Q: A histidine on the target, 6,7-dimethyl-8-ribityllumazine synthase from Corynebacterium jeikeium, draws hydrogen bonds from acidic side chains of a 63-residue minibinder.

The target sequence is: MAHNGVADVQLKAGSAYGMTVAVISASWNADITDQLHEHSIAAAKEAGAQVSEWRVAGALELPVAVAAACKRFDAVVANGCVIQGETEHFRVVCDAVTYGLTRAGMDSGTPVGNGVLTVDTHEQAVDRAGGVDAKEDKGRDAAVAAIHTALVLRQIERGV

The starting binder is: VLTLDEVDELERFRDDVIRRAEAVAEKVRDEEKRERDLAELAFHRRTLQGMLDELRAEARAAQ

Computed backbone of the complex, before any changes:
Amino acid sequence: MAHNGVADVQLKAGSAYGMTVAVISASWNADITDQLHEHSIAAAKEAGAQVSEWRVAGALELPVAVAAACKRFDAVVANGCVIQGETEHFRVVCDAVTYGLTRAGMDSGTPVGNGVLTVDTHEQAVDRAGGVDAKEDKGRDAAVAAIHTALVLRQIERGV
Amino acid sequence: VLTLDEVDELERFRDDVIRRAEAVAEKVRDEEKRERDLAELAFHRRTLQGMLDELRAEARAAQ
């Protein structure tokens, strides 16, 4: 996972021409997840990908939807926002989602960009969702990571 | 459109993810928190069943 300022993966405009990308986002915390969703779509379109999009109810619905998309798309981006409520509940959701998204990508061989914010406060989520004065743009970064990985996998398959 | 075999695979995957979450929730010592976490997981299981039922119906129609 890229950290702010540690790794800056960039895509050339149009580098993903012909690539199919699914962007799937949870609806809970809509003020955050709508922005993650839109920023993922914008990044994928800038790269030249053909984008399909879906919304699911909450973060725990992401693994199944993502796994389904992994069977049909070149890359998949998953967005969500989990804000700490009670400690046990927060941990249960975050663990299951991380496990499920990792499994979906590994089982299919299809890259999954992880745009699921797991934060302590709403302010932290806003700061990472790419708005005015935000420190990070998680939705954009997840899409870039998924597409870049898909391009690398194509190179590996070709032996180049 | 997914095949019936692919939907069956997704159903097993759903079960695996939810059972992992249930196992963690069962270890919560506070009974009220444990009950709330398990009830919430039951809701998500039902939501995912609806999704799987629709995918299965589409797969059957495409045969």

What else lies at this site?

A: Beyond that histidine, H89, the target offers the binder's two helices a nonpolar patch including L60, P63, V64 and A96, bordered by charged residues such as E61, K71, R72 and R103. All structures and outcomes here come from computation, not measurement.

Q: What does E40→V do in the binder's second helix?

A: It is predicted to be harmless but no advance, so the starting design remains the incumbent. Valine still touches target H89 without glutamate's hydrogen bond, suggesting that this bond is dispensable.

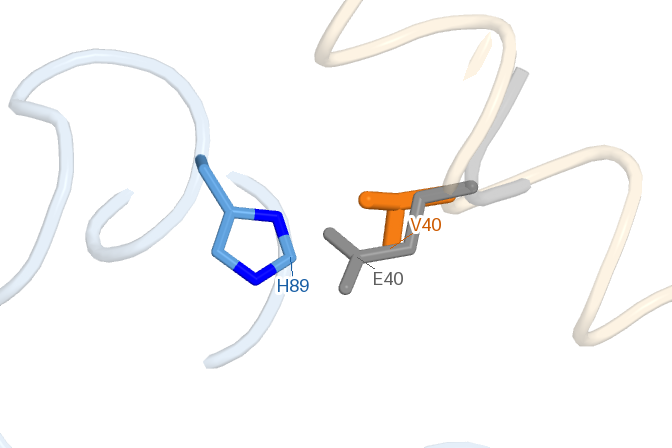
E40→V beside target H89, with the old side chain gray, the new one orange and target residues blue. These views use one predicted model apiece and draw its polar contacts as dashes; the text goes by what most predictions agree on, which may be fewer bonds.

Q: And E6→R + R36→A, one in each helix?

A: Predicted affinity is far lower. Position 6 trades its salt bridge with target R72 for a hydrogen bond to A67's backbone, and brings positive charge near target K71, which loses its bridge to binder E9. Position 36, previously without a steady partner, only grazes target E88. Repulsion is plausible, though neither mutation is isolated.

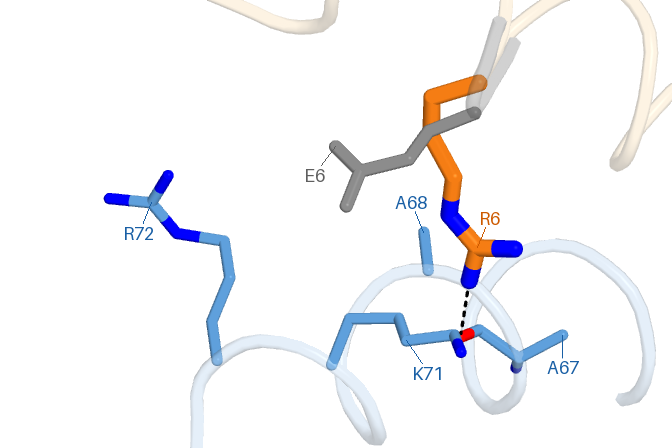
E6→R with target A67, A68, K71 and R72.

Q: How does E9→I fare in the first helix?

A: It is computed to be strongly unfavorable. Glutamate forms a salt bridge with target K71, whereas uncharged isoleucine finds no lasting contact. Binder L2 also leaves target R72.

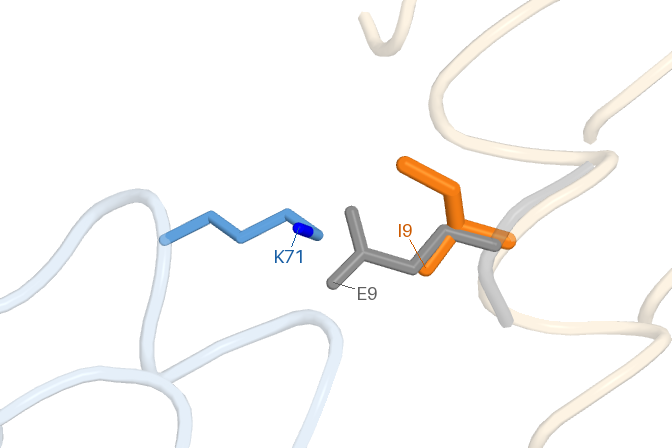
E9→I with target K71.

Q: What about V28→K, in the connecting loop?

A: The modelled interface deteriorates. Lysine reaches target E88 where valine has no stable contact, and binder K33 gains target T87. However, binder R20 loses its salt bridge to target D95, which may outweigh those gains.

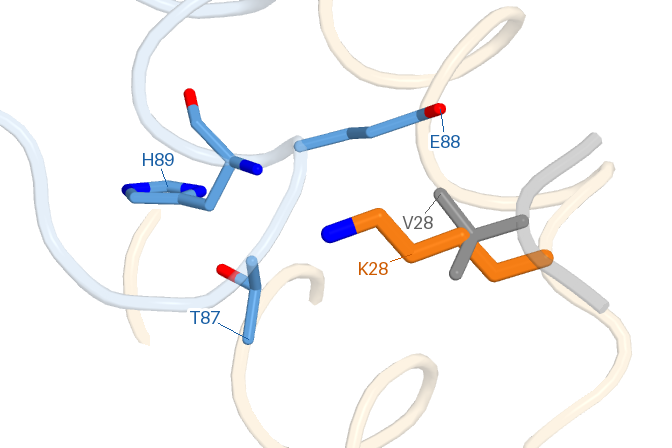
V28→K near target T87, E88 and H89.

Q: What happens with E9→N?

A: It is predicted to diminish binding sharply. The bridge to target K71 disappears, and binder L2 and L10 lose target R72 and K71, respectively. Polarity alone apparently cannot replace the negative charge.

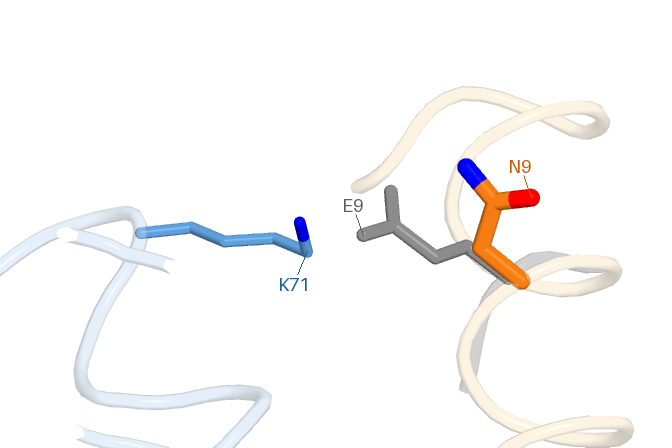
E9→N with target K71.

Q: And R20→T + D37→Q, across both helices?

A: Together they are predicted to be very harmful. Threonine gives up arginine's bridge to target D95 and scarcely reaches Y99. Glutamine rests against target E88 and H89 but lacks aspartate's hydrogen bond to the histidine. Either loss could matter.

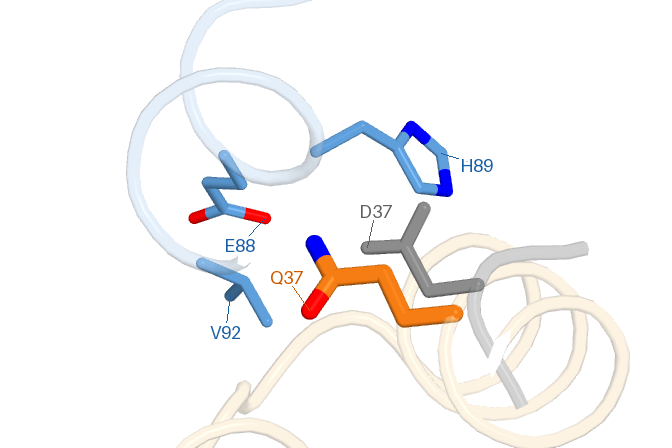
D37→Q with target E88, H89 and V92.

Q: What about L2→E, near the binder's amino terminus?

A: Predicted affinity is lower. Leucine lies against target A68, K71 and R72; glutamate keeps only R72, adding a salt bridge. Binder D37 also loses its hydrogen bond to target H89. The new charge pair seems a poor exchange for broader packing.

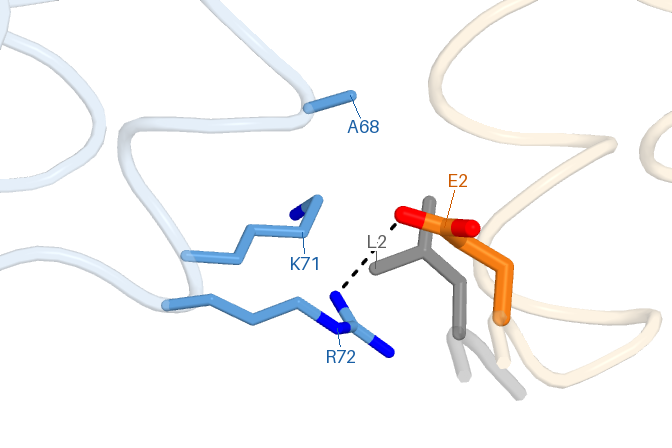
L2→E with target A68, K71 and R72.

Q: How does L48→V do in the second helix?

A: The modelled interface deteriorates greatly. Both side chains touch target E61 and V64, so local contacts don't explain it. Binder R20's salt bridge and D37's hydrogen bond vanish, perhaps because shorter, beta-branched valine changes how the helices sit.

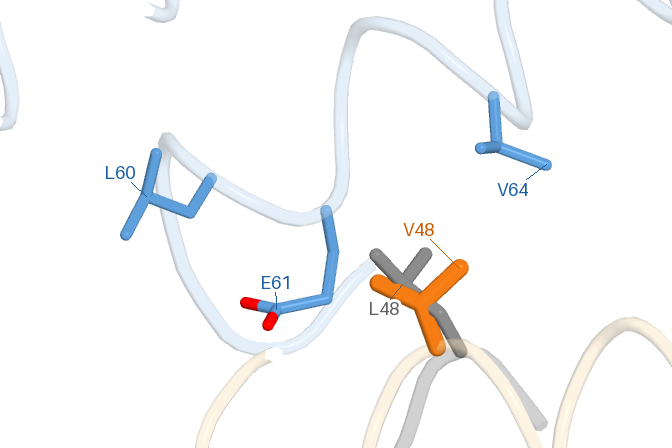
L48→V with target L60, E61 and V64.

Q: And F13→L + V24→L, both in the first helix?

A: This pair is predicted to boost binding and becomes the incumbent. L13 keeps only target P63 and R103 from phenylalanine's broad footprint, while position 24 extends from target V92 to D95 as well. Binder D16 loses target Y99. The contacts offer no clear explanation, and neither mutation can take sole credit.

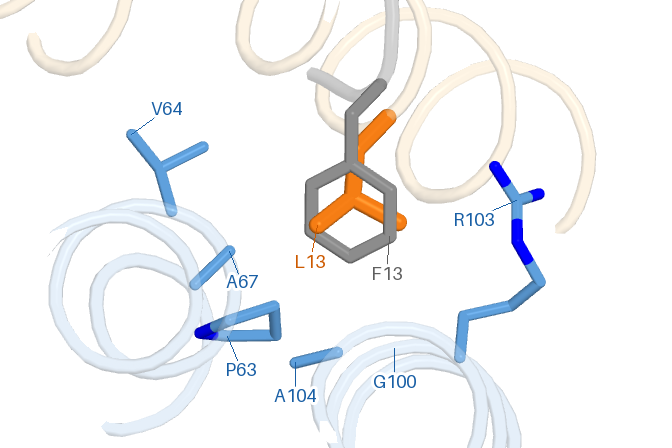
F13→L among target P63, V64, A67, G100, R103 and A104.

Q: What does R20→E + L24→V do to that incumbent?

A: The mutant is computed to be unfavorable. Position 20 still touches target Y99 but no longer bridges to D95, while valine retains leucine's partners, target V92 and D95. Reversing the charge near an aspartate may be the cost, although the mutations aren't separated.

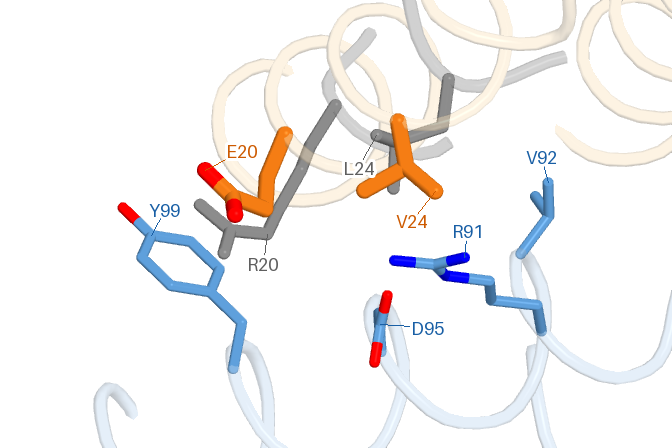
R20→E + L24→V with target R91, V92, D95 and Y99.

Q: And E9→K?

A: It is predicted to be harmful. Lysine makes no persistent contact in place of the bridge to target K71, and binder E6 loses its bridge to target R72. As with isoleucine and asparagine, the missing acid is a likely cause.

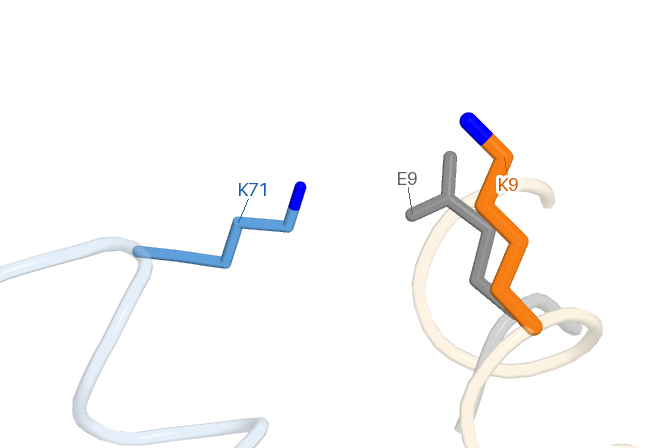
E9→K with target K71.

Q: What comes of D37→E?

A: Predicted affinity is higher, and the mutation is carried forward. Glutamate preserves the hydrogen bond and packing with target H89, despite approaching the target's negatively charged E86. Binder L2 regains target R72, so the longer side chain may let the binder settle differently.

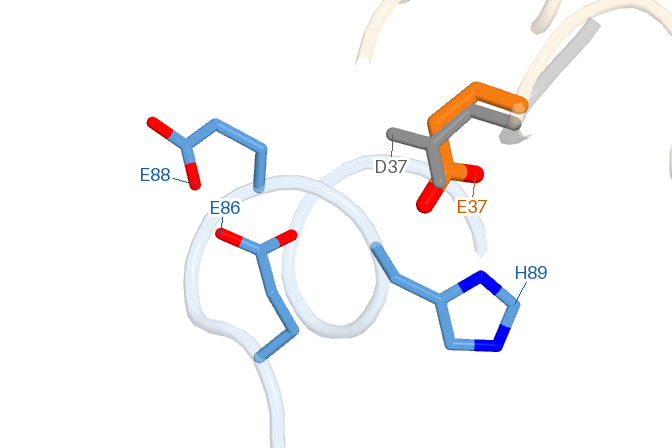
D37→E with target E86, E88 and H89.

Q: How about E6→I?

A: Predicted affinity is much lower. Isoleucine still touches target K71 but cannot form glutamate's salt bridge with R72, and binder L2 slips off target A68 and K71. This basic edge appears to need an acidic partner.

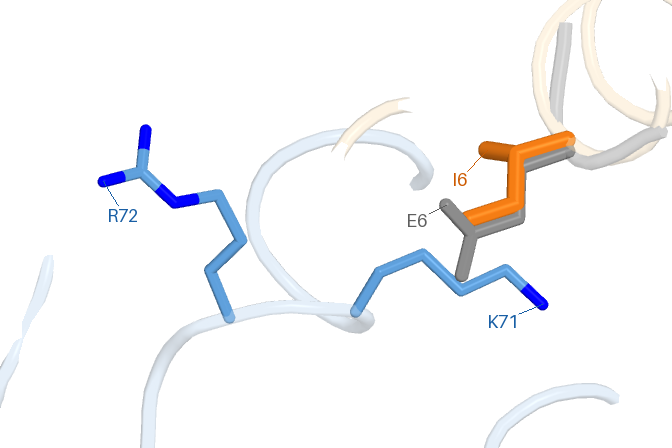
E6→I with target K71 and R72.

Q: What about A21→L in the first helix?

A: It is computed to be highly unfavorable. Alanine just brushes target V92 and A96, whereas leucine presses against L60, V92 and V93. Meanwhile binder V1, L2 and E6 all lose interactions with target R72, suggesting that the extra bulk pries that end away.

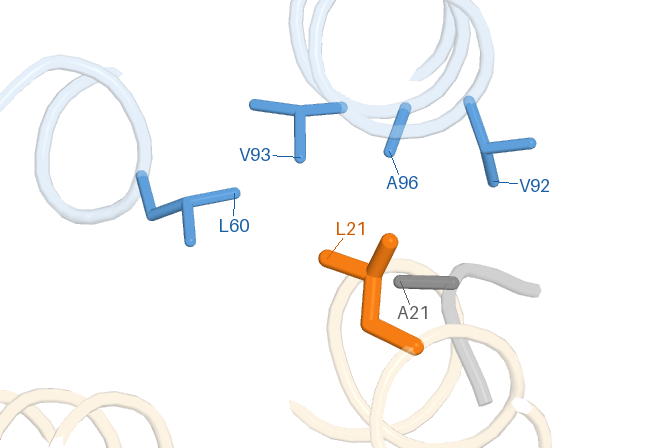
A21→L among target L60, V92, V93 and A96.

Q: And L13→W?

A: The modelled interface improves, making this the incumbent. Where leucine meets target P63 and R103, tryptophan contacts L60, P63, A96 and Y99 and hydrogen-bonds to A96's backbone. Its broad ring and NH donor plausibly suit this mostly nonpolar patch. The binder also shifts: its E6 now bridges to target K71, and its E9 to target R103, albeit near the acidic D107.

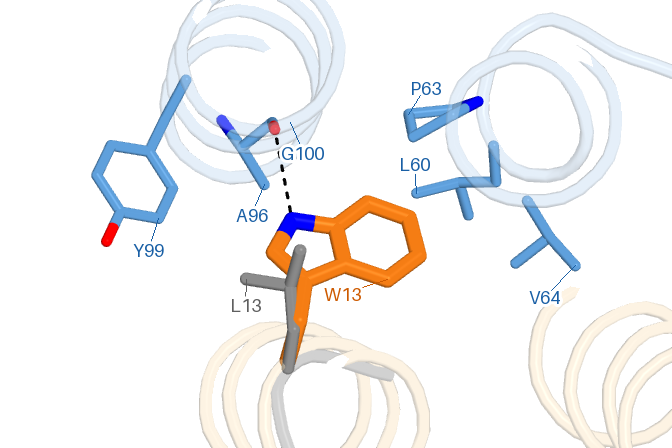
L13→W, with the old binder laid onto the new pose, among target L60, P63, V64, A96, Y99 and G100.

Q: What does E37→D do in this pose?

A: Predicted affinity is about the same, so E37 stays. Glutamate now touches target T87 and H89, and aspartate only H89. Neither makes the earlier hydrogen bond, so glutamate's advantage seems to depend on the pose.

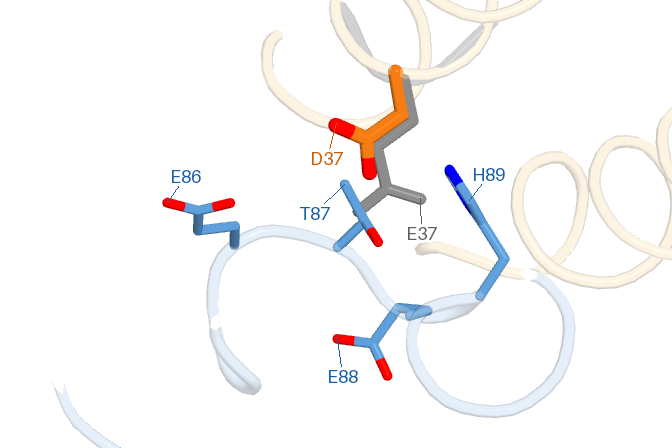
E37→D with target E86, T87, E88 and H89.

Q: And L24→M?

A: It is computed to be roughly neutral, and the incumbent stands. Leucine lies against target E88 and H89; methionine keeps just H89, which apparently suffices.

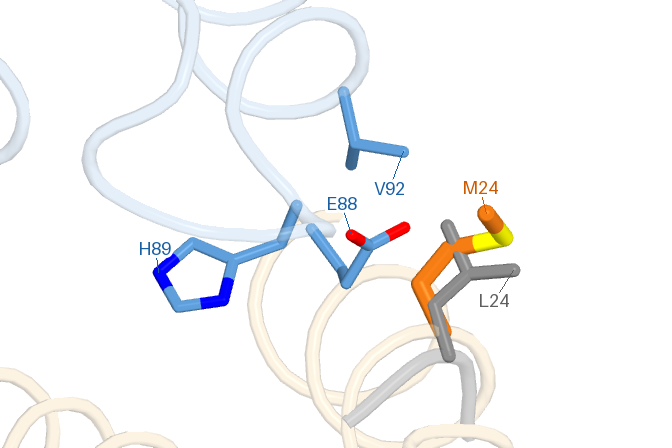
L24→M with target E88, H89 and V92.

Q: Which design is best overall?

A: The one carrying F13→W + V24→L + D37→E. Its interface is confidently modelled, and its predicted affinity is far higher than the starting binder's.

Its sequence is: VLTLDEVDELERWRDDVIRRAEALAEKVRDEEKRERELAELAFHRRTLQGMLDELRAEARAAQ

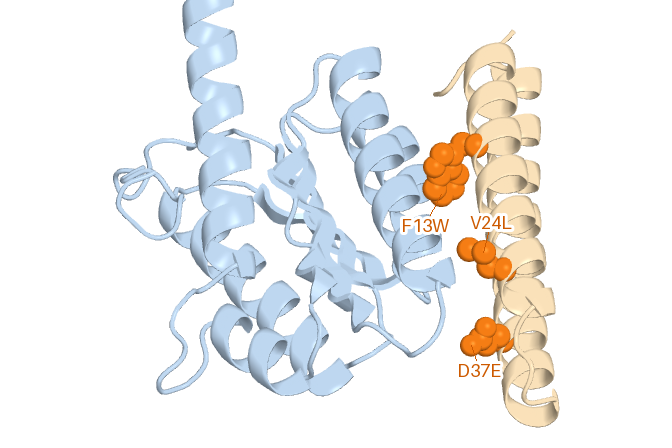
The final complex, with the target pale blue, the binder pale orange and side chains that differ from the start as orange spheres.

Q: So what does this target want from a binder?

A: The predictions favor a nonpolar core with complementary charges around it. Tryptophan at binder position 13 covers target L60, P63, A96 and Y99, while binder L10, V17, L48 and M51 cover more of the nonpolar patch and H44 hydrogen-bonds to target E61. Facing the target's basic edge, they favor leucine at binder position 2 and glutamates at 6 and 9. Near target H89, the final pose accepts leucine or methionine at binder position 24 and either acid at 37.

They disfavor removing the binder's acids at 6 or 9, making position 2 acidic, shortening L48 to valine, enlarging A21 to leucine, or putting lysine at 28. Replacing binder R20 also looks unfavorable, though only paired mutations show it. All these cautions come from the pose before tryptophan shifts the binder.